A tryptophan on one of the target's helices stands out in this binding site, with a second tryptophan nearby and a lysine-rich loop to one side. The target is an IS891/IS1136/IS1341 transposase from Cyanophyceae, or possibly one domain of it, and the binder is a 63-residue minibinder.

Target sequence: MLKAFKYRIYPTSEQSVLLAKSFSCARWFDNYALNLTSETYKQTGKGLSRNEIIKLLPSLKKEYEWLSEVPSQVLQQAALNLSSAFLNFFEGRAKYPNFKKKQNRQSIRFPQHCKLKNNVLVLPKIGKVYCQVSRPPEGNLKSVTVSVNPSGEYFVSSLYDDGKDLPQKSTSRLRGSAEITVEA

Starting binder: MTLEEERKEMLDFMKEELADVLEDFGIDPSKVEFDEEFLKNPENLSGAAMMKYYNRLYKKYKQ

Modelled complex:
Amino acid sequence: MLKAFKYRIYPTSEQSVLLAKSFSCARWFDNYALNLTSETYKQTGKGLSRNEIIKLLPSLKKEYEWLSEVPSQVLQQAALNLSSAFLNFFEGRAKYPNFKKKQNRQSIRFPQHCKLKNNVLVLPKIGKVYCQVSRPPEGNLKSVTVSVNPSGEYFVSSLYDDGKDLPQKSTSRLRGSAEITVEA
Amino acid sequence: MTLEEERKEMLDFMKEELADVLEDFGIDPSKVEFDEEFLKNPENLSGAAMMKYYNRLYKKYKQ
Repeated sequence: MLKAFKYRIYPTSEQSVLLAKSFSCARWFDNYALNLTSETYKQTGKGLSRNEIIKLLPSLKKEYEWLSEVPSQVLQQAALNLSSAFLNFFEGRAKYPNFKKKQNRQSIRFPQHCKLKNNVLVLPKIGKVYCQVSRPPEGNLKSVTVSVNPSGEYFVSSLYDDGKDLPQKSTSRLRGSAEITVEA
Repeated sequence: MTLEEERKEMLDFMKEELADVLEDFGIDPSKVEFDEEFLKNPENLSGAAMMKYYNRLYKKYKQ
């Protein structure tokens, strides 16, 4: 069963710089891909597919070296998120996606290669970040989402798989499948 | 909203984004000389053109 645990994290100044770059690169790529999809649709009647958005990254990173300063999986996840936003629009669940601004709450997802142990969160390229673990998580870490609020406070939402199926006779009707957010 | 109002809003958004990304990469945007003629041309406000423009600024000022 998948459960999410939210903790306050405390990056160093150097780590905050790398995180700011990562948020900006994800936002710039998202806005670039959104504009390109919109223009392609106007010209041809078709937007970019999920795979076409993802395939923009190799040549962009070759031409724009500053995109390589951030974890590659963050940019790949931004492509997947944008493709999901288009799907939600076409299915009538959301409005057409808007360009993003820095002043919105920012988050990036690391879908793999993260570790959380002994109050240390390890992020690709960012390194070891102090994590205030108020309630120990159970299971295997699957992915993390790092966010920053407008006041400059950083959080991690960590997704764990405990390997357990839902109980056959369950008292969980009052709670449903557990959605657990552990506040710092 | 008129076409000119839409162009102004997009230009303002792109200038704000240029300043924000420069700042995130350690470049003080108040010390950057923006090419106002380039930015006033609506053909230069595409995602591809803006990516190229930011890259020129980054390379010029990253020192």

That tryptophan is Trp28, and its neighbor is Trp66. The binder meets them with its first and third helices. All structures here are computed, and every verdict on binding comes from assessing those models, with nothing measured. Each mutant is built on the current lead, the best design so far, and compared with it.

## Positions 17, 19 and 46

In the binder's first helix, Glu17 forms a salt bridge with the target's Arg27 and rests on Trp28, while Ala19 has no steady contact. The binder's loop residue Ser46 grazes the target's Asn35. What comes of combining E17Q, A19K and S46T?

The set is predicted to be helpful, and this mutant becomes the current lead. Gln17 gives up the salt bridge but stays on the target's Trp28, which the binder's Met50 now also touches. Lys19 and Thr46 add no contacts. The visible changes center on Trp28, but no single substitution can take the credit.

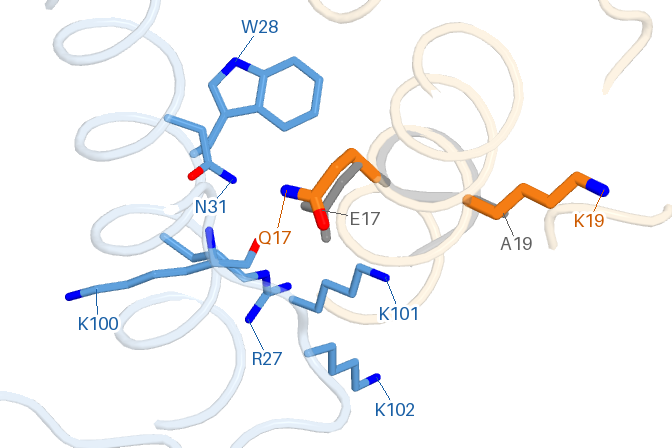
E17Q and A19K near the target's Arg27, Trp28 and Lys100, with old side chains gray, new ones orange and target residues blue. The close-ups each come from a single predicted structure, whose polar contacts are dashed; the text follows the consensus of the predictions, so the two can differ.

## Positions 16, 20 and 46

The binder's Glu16 hydrogen-bonds to the target's Gln103, Asp20 lies against its Lys102, and Thr46 brushes its Asn35. How do E16Q, D20Y and T46D fare together?

They are predicted to be very harmful, and the model can no longer place the binder with confidence. Removing two acidic side chains beside a lysine-rich loop may weaken electrostatic attraction, though the three effects cannot be separated.

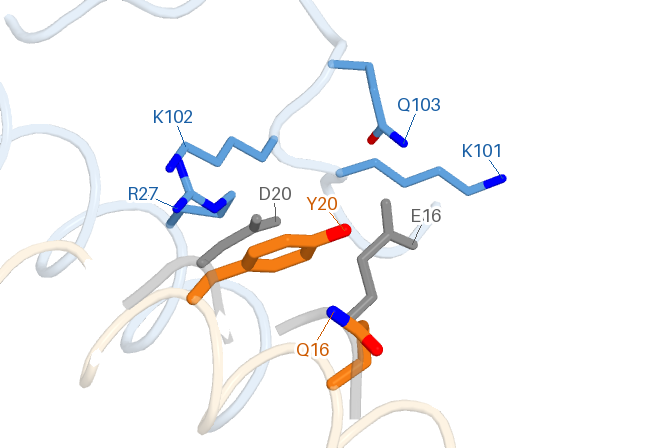
D20Y and E16Q beside the target's Arg27, Lys101, Lys102 and Gln103.

## Position 8

Lys8, early in the binder's first helix, has no lasting contact with the target. Does removing its charge with K8Q matter?

The substitution is predicted to be harmless, with no gain to justify keeping it. Gln8 also stays clear of the target, and both side chains suit an exposed helix.

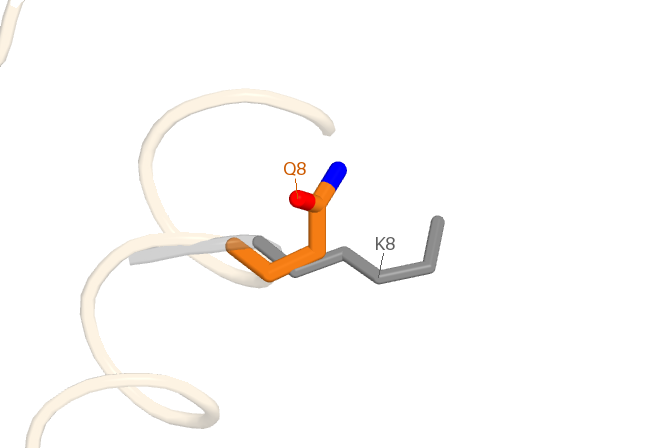
K8Q, with no target residue close enough to be drawn.

## Position 21

Val21, in the binder's first helix, touches the target's Trp28. What does the extra carbon of V21L do?

It is predicted to be helpful, and Leu21 joins the current lead. Leucine keeps the target's Trp28 and also reaches Ser24 and Trp66, while the binder's Gln17 gains a hydrogen bond to the target's Arg27. The longer side chain probably fills space between the tryptophans that valine leaves open.

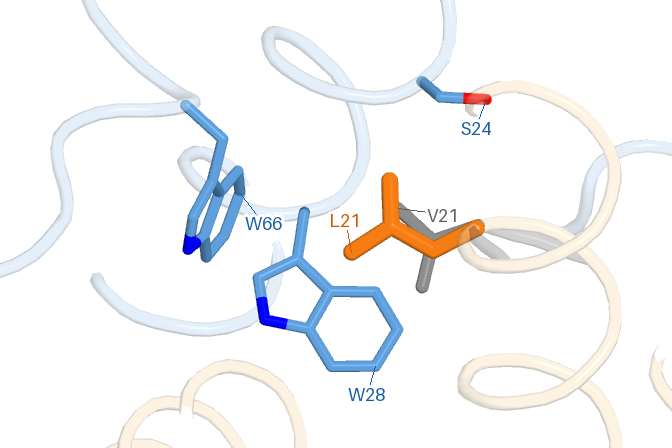
V21L among the target's Ser24, Trp28 and Trp66.

## Position 55

Asn55, on the binder's third helix, leans on the target's Tyr64 and hydrogen-bonds to Trp66. What happens when N55Y puts a ring here?

The prediction is a harmless change, and Asn55 stays. Tyrosine lies against the target's Tyr64, Glu65 and Trp66, and hydrogen-bonds to Glu65 instead. The wider contact may just offset the lost bond to Trp66.

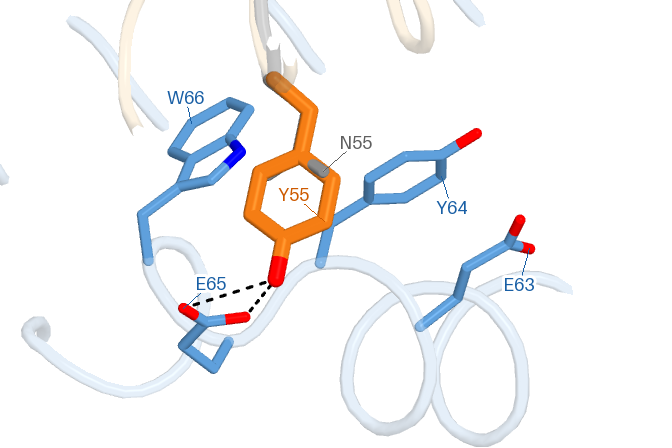
N55Y beside the target's Tyr64, Glu65 and Trp66.

## Position 17

In the current lead, Gln17 rests on the target's Trp28 and hydrogen-bonds to Arg27 and the backbone of Lys100. How does the hydrophobic substitution Q17I compare?

It is predicted to be severely harmful. Isoleucine keeps the Trp28 contact but cannot make either hydrogen bond. This spot seems to need a long side chain with a polar tip, which both glutamate and glutamine supply.

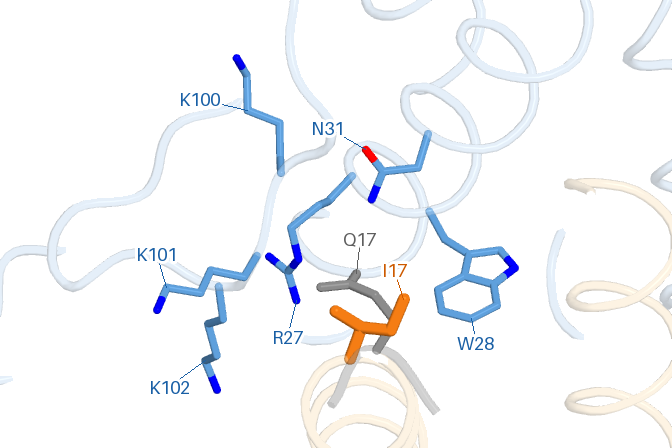
Q17I near the target's Arg27, Trp28 and Lys100.

## Position 23

Glu23 sits in the binder's first helix without a steady partner on the target. What follows from exchanging its charge for a hydrocarbon with E23L?

This mutant is predicted to be harmless, and the current lead stands. Leu23 finds no partner either, so its hydrophobic surface presumably goes unused.

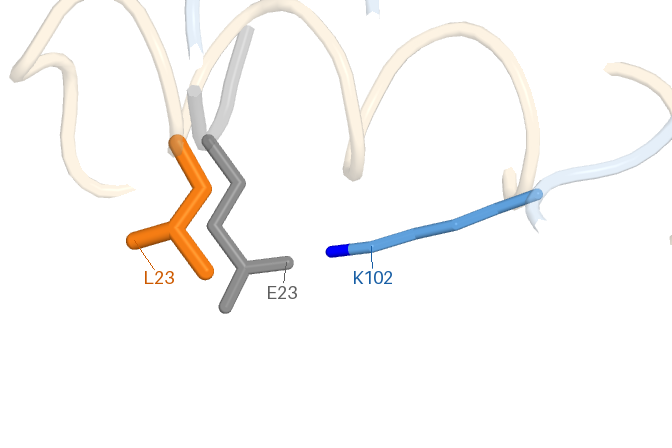
E23L with the target's Lys102 nearby.

## Position 46

The binder's Thr46, in the loop before the third helix, only skims the target's Asn35. Does the longer side chain of T46Q make a difference?

Little changes: it is predicted to be harmless and is not kept. Glutamine's contact with Asn35 is just as faint, suggesting that the position lies at the rim of the interface.

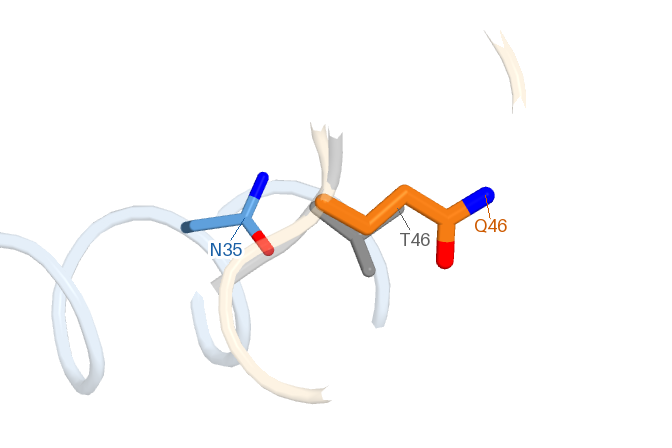
T46Q next to the target's Asn35.

## Position 51

Met51, on the binder's third helix, nestles among the target's Trp28, Tyr32, Tyr64 and Trp66. How does this aromatic pocket respond to M51F?

Phenylalanine is predicted to be harmless but no better, so methionine remains. The ring keeps those partners and reaches the target's Leu60 and Leu67, while the binder's Lys62 loses its salt bridge to the target's Glu65. Gain and loss may cancel.

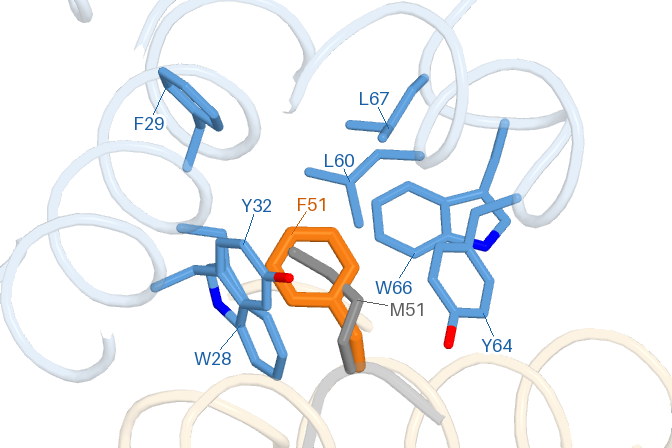
M51F among the target's Trp28, Tyr32, Leu60, Tyr64, Trp66 and Leu67.

## Position 24

The binder's Asp24 touches the target's Ala20, hydrogen-bonds to its Ser24 and forms a salt bridge with its Lys102. What is the effect of D24N, which keeps the shape and removes the charge?

The predicted effect is harmless, and the current lead is unchanged. Asn24 loses the salt bridge but keeps the bond to the target's Ser24, adds one to the Ala20 backbone and touches Lys21.

Elsewhere, the binder's Asp20 picks up the target's Ser24 and Arg27, and its Met14 meets the target's Phe99, while its Gly47 loses a backbone bond to the target's Asn35. The polar network appears able to rearrange and compensate.

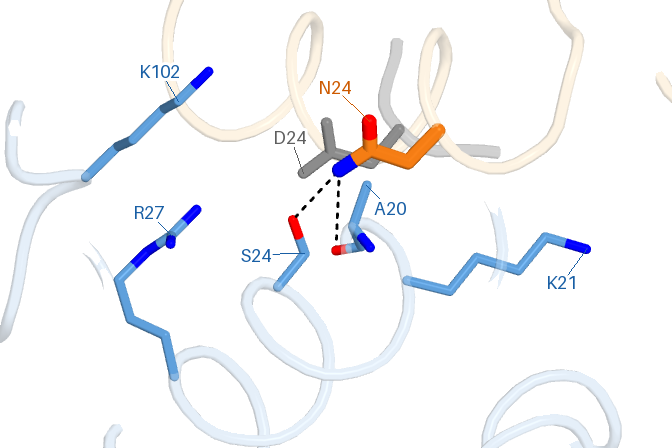
D24N near the target's Ala20, Lys21, Ser24 and Lys102.

## Positions 17, 21 and 25

The binder's Gln17 bonds to the target's Arg27 and Lys100, and Leu21 spans the two tryptophans. The binder's Phe25 lies against the target's Lys21, Cys25, Trp66 and Glu69. Where do Q17L, L21V and F25W take the design?

Together they are predicted to be highly harmful, leaving no reliable model of the complex. Losing the polar tip at 17 and shortening 21 both run against earlier results, so the outcome says little about tryptophan at 25.

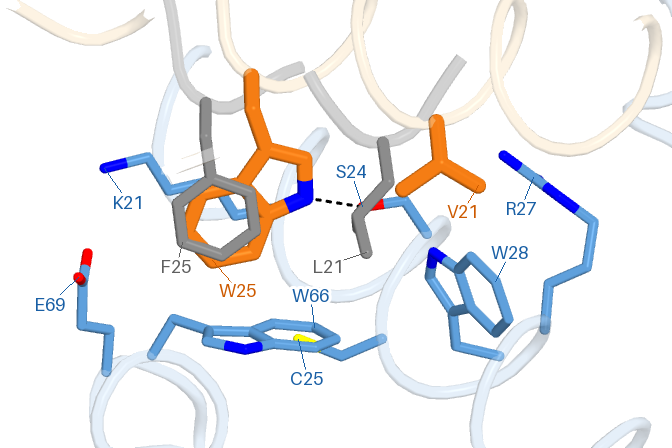
F25W and L21V near the target's Lys21, Cys25, Trp28, Trp66 and Glu69.

## Positions 13, 51 and 58

The binder's Phe13 covers the target's Phe99, Lys100 and Lys101, and Met51 occupies the aromatic pocket. The binder's Tyr58 rests on the target's Trp66 and hydrogen-bonds to Glu69. What do F13Q, M51H and Y58R do as a group?

The combination is predicted to be very harmful, and no dependable binding position emerges. Each substitution makes a packing side chain more polar, which plausibly weakens several hydrophobic contacts at once. Their individual costs are unknown.

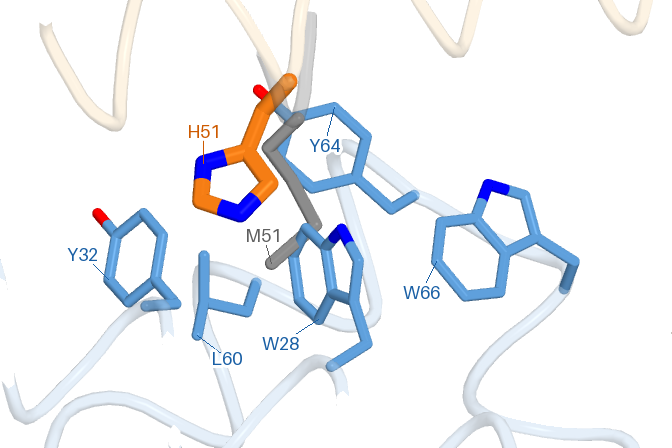
M51H among the target's Trp28, Tyr32, Tyr64 and Trp66.

## Position 51 with leucine

The binder's Met51 is flexible and unbranched where it meets the target's Trp28, Tyr32, Tyr64 and Trp66. How does the branched side chain of M51L sit there?

It is predicted to be harmless, and the current lead keeps methionine. Leucine touches the same residues, so the pocket seems to accept several hydrophobic shapes. The binder's Gln17 switches its hydrogen bond from the target's Arg27 to Asn31, which the binder's Phe13 now also touches, and its Phe25 slips off the target's Glu69.

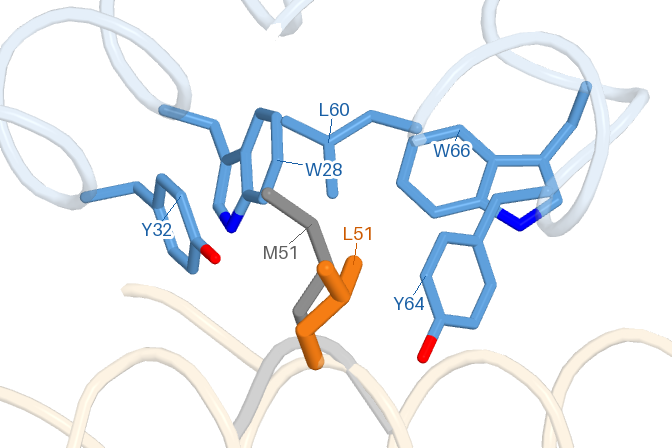
M51L surrounded by the target's Trp28, Tyr32, Tyr64 and Trp66.

## Position 14

Met14, in the binder's first helix, makes no steady contact with the target. What does M14Y bring?

The substitution is predicted to be helpful, and it is carried into the current lead. Tyr14 only grazes the target's Asn35, which hardly explains the gain. The ring might steady the binder's own fold, but that is conjecture.

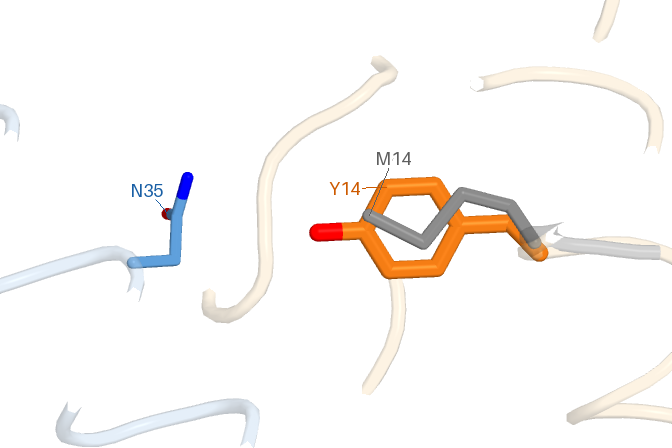
M14Y with the target's Asn35.

## Positions 20, 24 and 51

The binder's Asp20 and Asp24 both meet the target's Lys102, Asp24 also bonds to the target's Ser24, and Met51 fills the aromatic pocket. What results from D20P, D24L and M51I?

This mutant is predicted to be strongly harmful. Pro20 has no steady contact, and Leu24 touches the target's Ala20 and Lys21 without polar bonds, while Ile51 keeps methionine's partners. The binder also loses its links from Glu16 to Gln103, Gln17 to Trp28 and Tyr58 to Glu69. Proline may distort the first helix, and losing both acids may add to the cost, but neither effect is isolated.

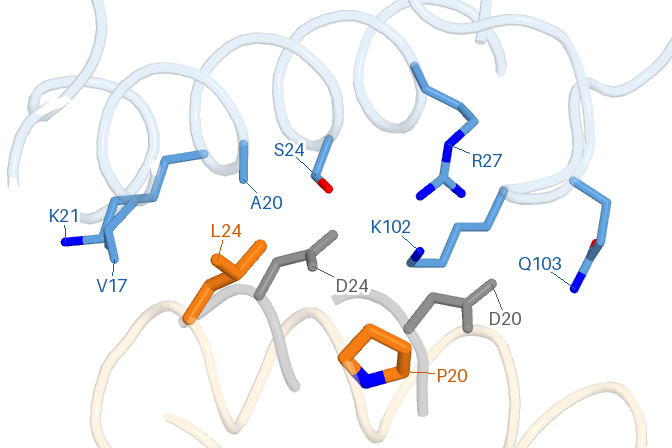
D24L and D20P near the target's Ala20, Lys21, Ser24 and Lys102.

## Position 8 again

The current lead now carries Leu21 and Tyr14, and its Lys8 still has no steady target contact. Does K8Q behave differently in this setting?

Once again it is predicted to be harmless and is set aside. Gln8 remains away from the interface.

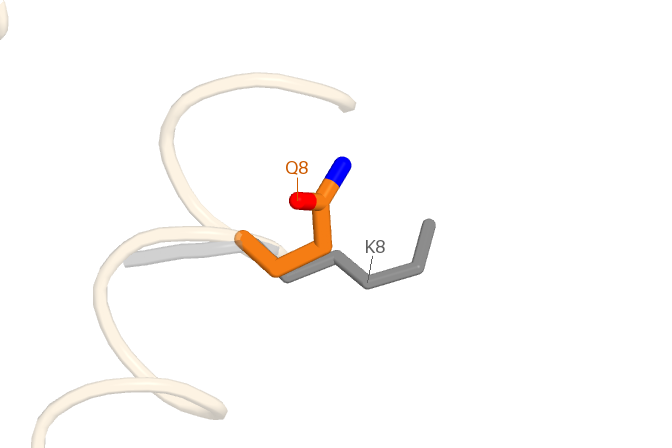
K8Q, with no target residue near enough to show.

## What the predictions favor

The best design carries M14Y, E17Q, A19K, V21L and S46T. It is predicted to bind far better than the start, with a confidently modelled interface.

Final binder: MTLEEERKEMLDFYKEQLKDLLEDFGIDPSKVEFDEEFLKNPENLTGAAMMKYYNRLYKKYKQ

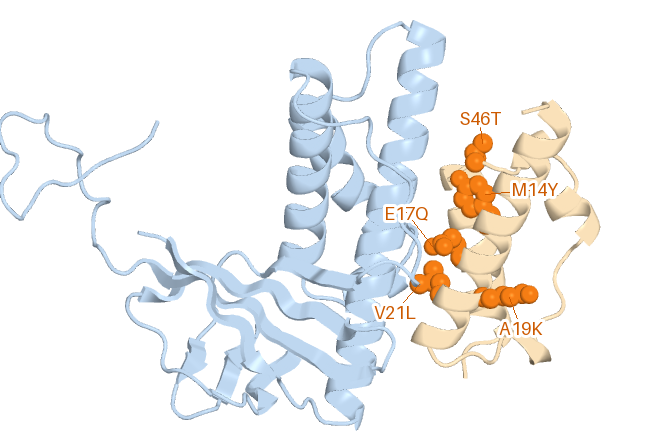
The final complex, with the target pale blue, the binder pale orange and the side chains that differ from the start as orange spheres.

The predictions favor hydrophobic cover for the target's Trp28 and Trp66, supplied by the binder's Leu18, Leu21, Phe25, Met50, Met51, Tyr54 and Tyr58. Leucine does better than valine at binder position 21, while methionine, leucine and phenylalanine serve about equally at 51. The binder's Met10 and Phe13 cover the target's Phe99, and tyrosine is favored over methionine at binder position 14 for reasons that remain unclear.

Beside that core, the models favor polar side chains. Binder position 17 suits glutamine, which can touch the target's Trp28 while hydrogen-bonding nearby. Position 24 accepts aspartate or asparagine against the target's Ser24, and the binder's Glu16 and Asp20 face the lysine-rich loop. The substitutions tried singly at binder positions 8, 23, 46 and 55 make little predicted difference.

The clearest thing to avoid is a purely hydrophobic side chain at binder position 17. On the less specific evidence of combined substitutions, the predictions also disfavor proline within the first helix, removing several acids near the target's Lys102, and making several packing residues polar at once.